Client: The target is human Pyrin domain-containing protein 1: MGTKREAILKVLENLTPEELKKFKMKLGTVPLREGFERIPRGALGQLDIVDLTDKLVASYYEDYAAELVVAVLRDMRMLEEAARLQRAA

The starting antibody Fv, numbered sequentially along each chain, is: VH: EVQLVQSGAEVKKPGSSVKVSCKASGGIFKNYVYSWVRQAPGQGLEWMGGIILLFGKANYAQKFQGRVTITADESTSTAYMELSSLRSEDTAVYYCAREPVVSFLVDTYDHSWGQGTLVTVSS VL: NFMLTQPHSVSESPGKTVTISCTRSSGSIGDYYVYWYQQRPGSAPTTVIYRNTERSSGVPDRFSGSIDSSSNSASLTISGLKTEDEADYYCQSVGSSKSGSVFGGGTKLTVL

Predicted starting complex, target first:
Amino acid sequence: MGTKREAILKVLENLTPEELKKFKMKLGTVPLREGFERIPRGALGQLDIVDLTDKLVASYYEDYAAELVVAVLRDMRMLEEAARLQRAA
Amino acid sequence: EVQLVQSGAEVKKPGSSVKVSCKASGGIFKNYVYSWVRQAPGQGLEWMGGIILLFGKANYAQKFQGRVTITADESTSTAYMELSSLRSEDTAVYYCAREPVVSFLVDTYDHSWGQGTLVTVSS
Amino acid sequence: NFMLTQPHSVSESPGKTVTISCTRSSGSIGDYYVYWYQQRPGSAPTTVIYRNTERSSGVPDRFSGSIDSSSNSASLTISGLKTEDEADYYCQSVGSSKSGSVFGGGTKLTVL
Repeated sequence: MGTKREAILKVLENLTPEELKKFKMKLGTVPLREGFERIPRGALGQLDIVDLTDKLVASYYEDYAAELVVAVLRDMRMLEEAARLQRAA
Repeated sequence: EVQLVQSGAEVKKPGSSVKVSCKASGGIFKNYVYSWVRQAPGQGLEWMGGIILLFGKANYAQKFQGRVTITADESTSTAYMELSSLRSEDTAVYYCAREPVVSFLVDTYDHSWGQGTLVTVSS
Repeated sequence: NFMLTQPHSVSESPGKTVTISCTRSSGSIGDYYVYWYQQRPGSAPTTVIYRNTERSSGVPDRFSGSIDSSSNSASLTISGLKTEDEADYYCQSVGSSKSGSVFGGGTKLTVL
């Protein structure tokens, strides 16, 4: 039940503070699939890594949360990290 | 190859209901989003609603809220759209369409359409 | 609730390039995925572009999709036009459970 959650957490933990800031920014603008709501920008800025991971899974479910994280990482040109998460998911 | 096969054409009277089926083959049925779209003669495409079985959610265009019900039966790999209180303006071709909920739940990503079902509402 | 505006028709000669626009009336075009569909007369639609920029299987690479946040629009670009490209083209922007999904009015492409 938490394998994808753990993979998301691990990738986010390995981001530098600058990368995490950029990740939160791009997560605020990443295109969403039908039927989901965007996490408000104010709610993202206050979250540490664990809380951010839990918010993503609660908002988007494990499978889709993982896909969103992969999409954001690719947009950030962090292709190896994106591929690693996609393989773990 | 993914295929969506819809039920046959129907002629209905005003005030009645119609239920159109969409049988899916290929892939794991619940790993897809199933959407319903209609097209009146000479008109464009109009979204009616959809269902995401994996998340247990169905949603509907506000125009059809209260008249449309979208359901699915995993045991037969079939999605359904039922439209009630039919009027002549509901004469259209009704399409189902599907795409994967997430890319890594399927071997090959595709977004595909059924052949369409003509529903004619006339007295 | 929002609208997507497409030109009613476009025409261009074989071998040339055409761009079909899809402008969103309110909210950001970038918030949700945009799809492009091709429909030939008497046929069901087929998906050309999904999730903003991805080509469906079997769609030639001369078809491309793009998003322009500054004009709040999406575009379908078809290069190297062929007579077989003559069809109606629809954009769609999906939405939240509250806002629903919307199709553009469609664009008739004529290849002369």

Consultant: Every structure and every effect on binding here is a computational prediction, not a measurement.

Client: Real talk, is heavy-chain S103P + light-chain V94G bad news for binding?

Consultant: No, predicted binding rises sharply, and this variant becomes the template. In CDR-H3, proline packs against target E67, where serine made hydrogen bonds. In CDR-L3, glycine gives up most of valine's contact with target E34. Heavy-chain K57 now reaches target G35 and F36. Proline may stiffen its loop while glycine relieves crowding, but neither replacement can be credited alone.

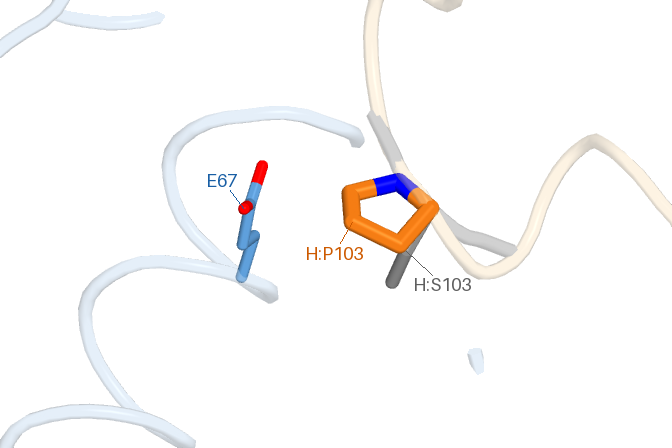
Heavy-chain S103P beside target E67, with the old side chain gray, the new one orange and target residues blue. Each close-up shows one of several predicted models, with close polar atoms joined by dashes; the text follows the consensus of the predictions, so the two can differ.

Client: Would heavy-chain P103E + light-chain G94I be a gain or a loss?

Consultant: A large predicted loss. The complex has no reliable arrangement, so the new contacts are unknown. Glutamate might repel target E67, where proline packed, and isoleucine might crowd target E34.

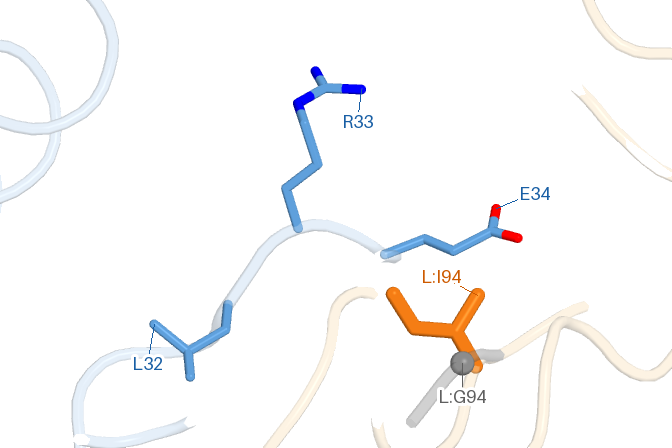
Light-chain G94I with target L32, R33 and E34.

Client: True or false: light-chain R51E + S97Q would cost some binding.

Consultant: True, predicted binding falls. Light-chain R51 forms a salt bridge with target E67 while sitting near the positive target R33. Glutamate reverses this, pairing with R33 but facing E67's negative charge. Light-chain 97 still only grazes the target, and heavy-chain K57 loses its packing on target F36. The original pairing may be preferable, though it isn't isolated.

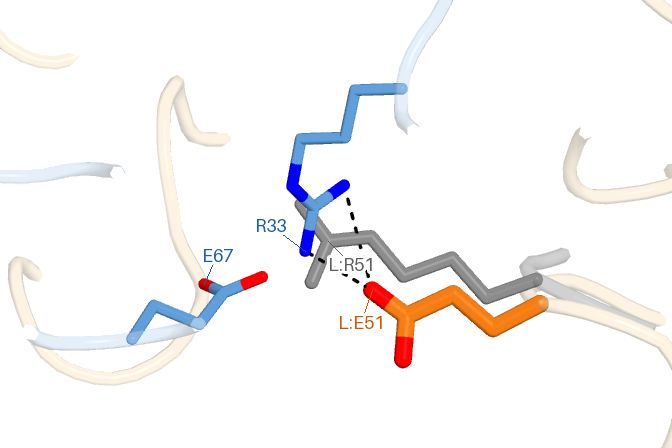
Light-chain R51E with target R33 and E67.

Client: Is heavy-chain K30R + T108N bad news?

Consultant: No, the prediction is neutral, and the template stays. Neither position, in CDR-H1 and CDR-H3 respectively, holds a lasting target contact before or after.

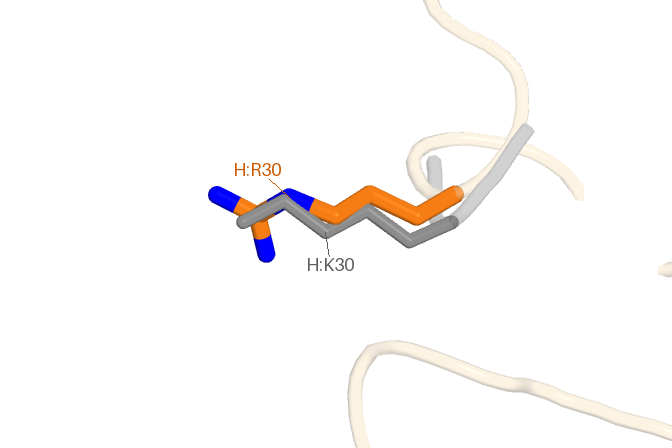
Heavy-chain K30R, with no target residue near enough to draw.

Client: Would light-chain D31Y + Y33W be a gain or a loss?

Consultant: A slight predicted gain, and both CDR-L1 replacements join the template. Y31 trades a salt bridge with target R38 for packing against target T29 and R38. W33 lies along target P31, L32 and R33, as tyrosine did. Both keep their backbone hydrogen bonds with L32, so the extra aromatic surface may be what helps.

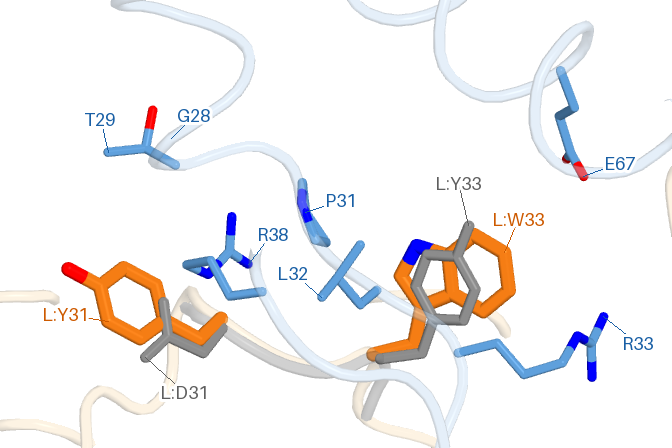
Light-chain D31Y + Y33W with target T29, P31, L32, R33 and R38.

Client: True or false: heavy-chain K57W would cost some binding.

Consultant: True, modelled binding weakens. This CDR-H2 lysine hydrogen-bonds to target G35's backbone and rests against G35 and F36. Tryptophan only brushes target E34 and G35, suggesting that a rigid ring cannot settle where the slender lysine does.

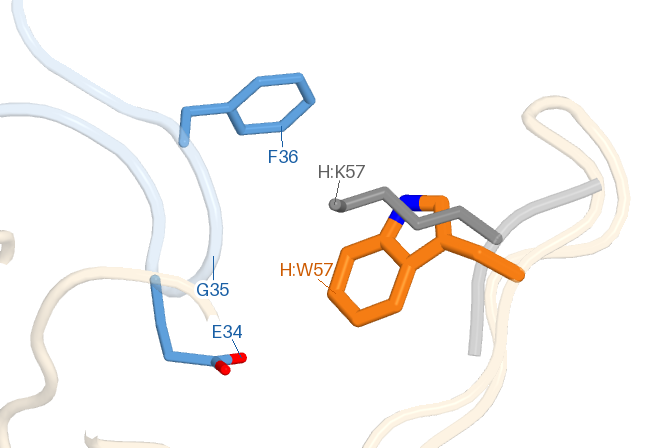
Heavy-chain K57W with target E34, G35 and F36.

Client: Real talk, is light-chain S97I bad news?

Consultant: Yes, predicted binding suffers. Serine hardly meets the target, whereas isoleucine packs against target G35 and its backbone hydrogen-bonds to target E37. But heavy-chain K57 loses its hold on target G35 and F36, so the new contacts may displace more useful ones.

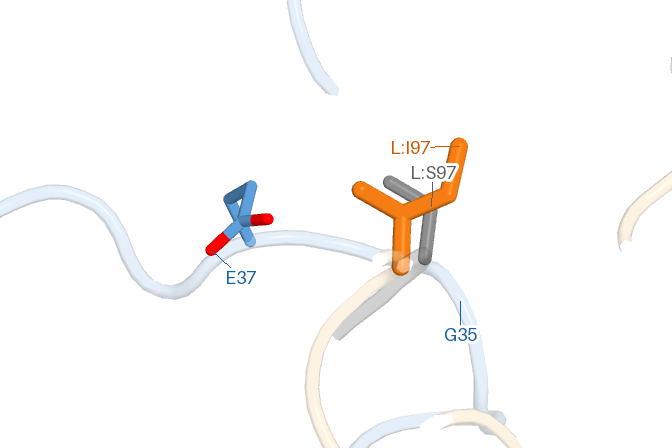
Light-chain S97I with target G35 and E37.

Client: Would light-chain W33Y + S97I be a gain or a loss?

Consultant: A predicted loss. Tyrosine keeps target P31 and L32 but drops the packing on target R33, and heavy-chain K57 again leaves target G35 and F36. S97I alone fares similarly, so W33Y's share is unclear.

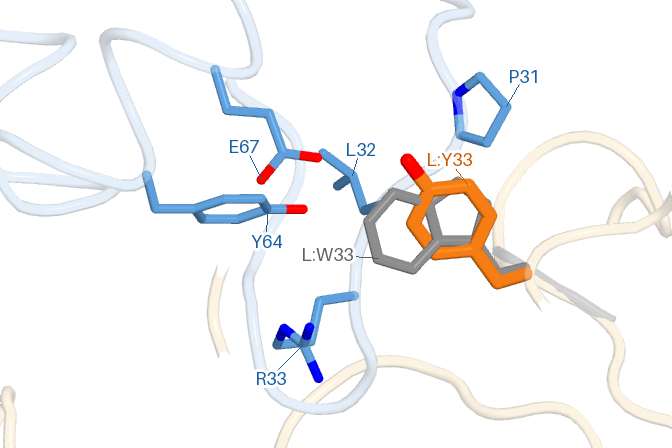
Light-chain W33Y with target P31, L32, R33, Y64 and E67.

Client: True or false: light-chain N52I would cost some binding.

Consultant: False; it gains predicted binding and joins the template. In CDR-L2, asparagine only skims target P31, while isoleucine packs against it, plausibly a better match for that nonpolar ring. Light-chain W33 also adds a hydrogen bond to P31's backbone and contact with target Y64.

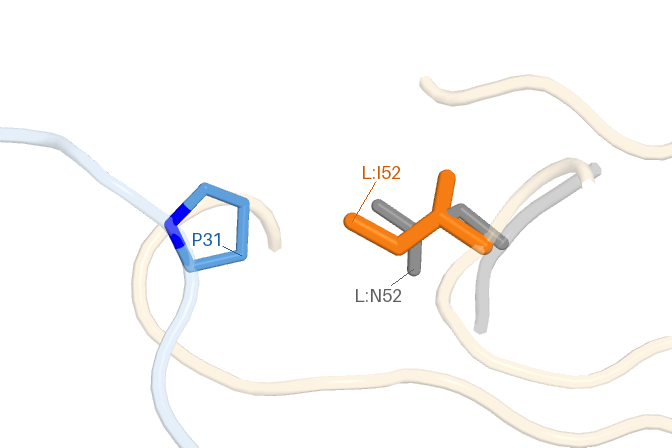
Light-chain N52I with target P31.

Client: Is light-chain G100H bad news?

Consultant: Yes, predicted binding suffers slightly. Glycine grazes target E34, and histidine finds no steady partner. Heavy-chain W47, V102 and P103 each lose a contact, so the added bulk may nudge the fit.

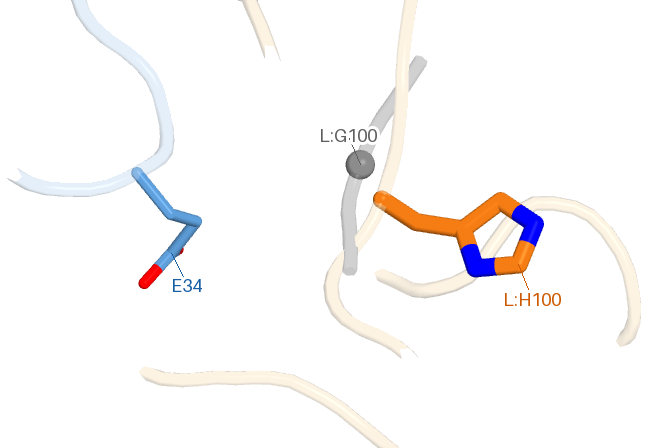
Light-chain G100H with target E34.

Client: Would heavy-chain E99Y + light-chain G95Y be a gain or a loss?

Consultant: A large predicted loss. Heavy-chain E99 forms a salt bridge with target R33. Tyrosine packs there and hydrogen-bonds to target E34, but offers no charge. Light-chain 95 keeps its backbone bond with target G35. The missing bridge is a likely cause, although replacing glycine could also strain CDR-L3.

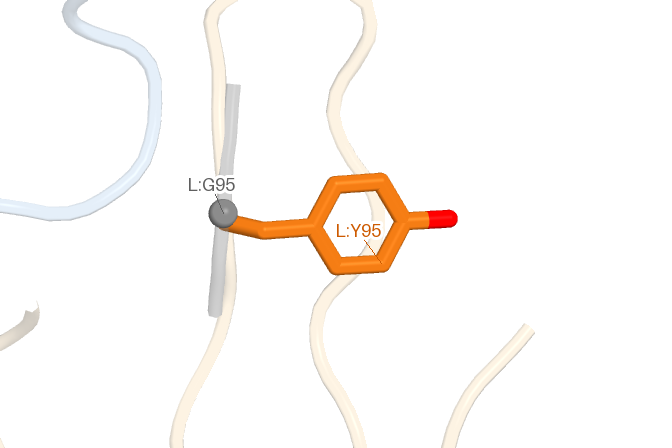
Light-chain G95Y, with no target residue near enough to draw.

Client: True or false: heavy-chain F104Y + light-chain S96R would cost some binding.

Consultant: False; predicted binding is retained, and the template stays. Tyrosine keeps packing on target E67 and V70 but shifts from A66 and A89 toward A71 and R74. Arginine turns a faint contact into a salt bridge with target E37. Contacts lost at target E34 and G35 may offset these additions.

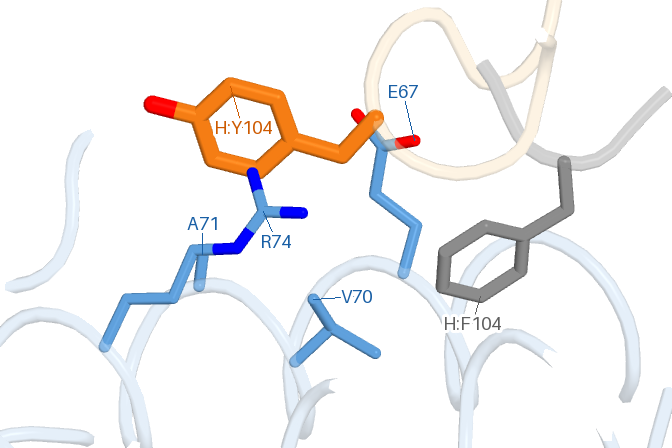
Heavy-chain F104Y with target E67, V70, A71 and R74, the old binder laid onto the new pose.

Client: Real talk, is heavy-chain F104W + light-chain Y32V bad news?

Consultant: Yes, predicted binding suffers badly. Tryptophan keeps most of phenylalanine's contacts. Valine loses tyrosine's packing along target L32, R33 and E34 and its hydrogen bond to target F36's backbone. That points to Y32V, though this pair cannot settle it.

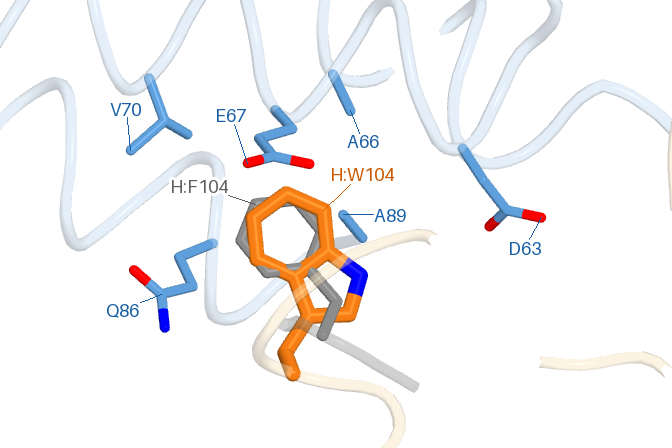
Heavy-chain F104W with target A66, E67, V70, Q86 and A89.

Client: Would light-chain Y32L alone be a gain or a loss?

Consultant: A large predicted loss. Leucine holds only target L32, and heavy-chain K57 slips off target F36. Hydrophobic bulk seems insufficient here without tyrosine's broad ring and hydrogen-bonding hydroxyl.

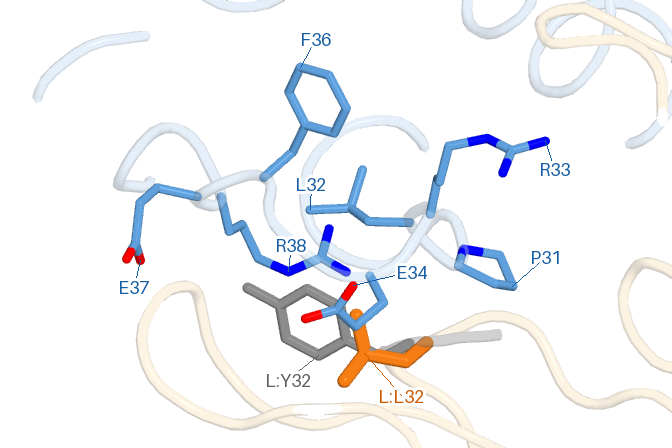
Light-chain Y32L with target L32, R33, E34 and F36.

Client: True or false: heavy-chain I52Q + light-chain S96K would cost some binding.

Consultant: True, predicted binding drops steeply, with no trustworthy placement to explain why. In the template, heavy-chain I52 rests on target F36, while light-chain S96 makes only glancing contact. Polar glutamine may suit that ring poorly, but this is conjecture.

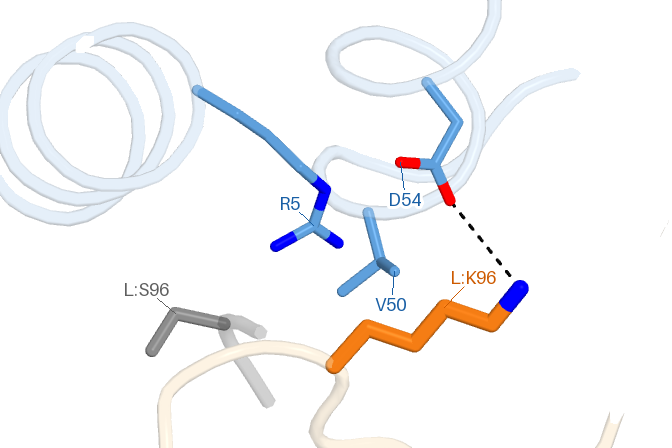
Light-chain S96K with target R5, V50 and D54, the old binder laid onto the new pose.

Client: Is light-chain Y31D bad news?

Consultant: No, the prediction is neutral, and the template keeps tyrosine. Aspartate gives up packing on target T29 and R38 but restores the R38 salt bridge, and the backbone bonds persist. This hints that Y33W supplied the slight gain from light-chain D31Y + Y33W.

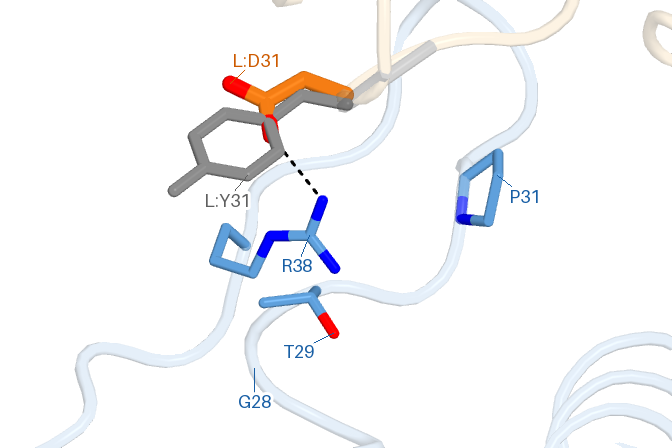
Light-chain Y31D with target G28, T29, P31 and R38.

Client: Which design comes out best?

Consultant: The one carrying heavy-chain S103P and light-chain D31Y + Y33W + N52I + V94G. It has a confidently modelled interface and is predicted to bind far better than the start: VH: EVQLVQSGAEVKKPGSSVKVSCKASGGIFKNYVYSWVRQAPGQGLEWMGGIILLFGKANYAQKFQGRVTITADESTSTAYMELSSLRSEDTAVYYCAREPVVPFLVDTYDHSWGQGTLVTVSS VL: NFMLTQPHSVSESPGKTVTISCTRSSGSIGYYWVYWYQQRPGSAPTTVIYRITERSSGVPDRFSGSIDSSSNSASLTISGLKTEDEADYYCQSGGSSKSGSVFGGGTKLTVL

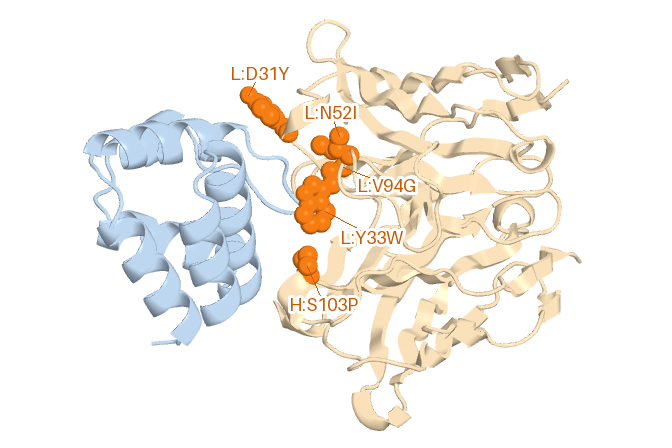
The final complex, target pale blue and binder pale orange, with side chains that differ from the start as orange spheres.

Client: So what does this target want from a binder?

Consultant: The predictions favor a close fit around the target loop from P31 to R38. Single replacements give the clearest evidence: tyrosine at light-chain 32 to span that loop and bond to its backbone, nonpolar isoleucine at light-chain 52 against target P31, and slender lysine at heavy-chain 57 against target F36. Every variant that loses this lysine's packing on F36 fares worse.

Paired replacements more tentatively favor an acid at heavy-chain 99 for target R33, a base at light-chain 51 for target E67, tryptophan at light-chain 33, and heavy-chain P103 together with light-chain G94. An aromatic at heavy-chain 104 covers the target helix around E67 and V70, while light-chain 31 accepts either tyrosine or aspartate.

The predictions disfavor aliphatic residues at light-chain 32, tryptophan at heavy-chain 57, and added bulk at light-chain 97 or, mildly, 100. New contacts seem to help little when they displace those already holding the target loop.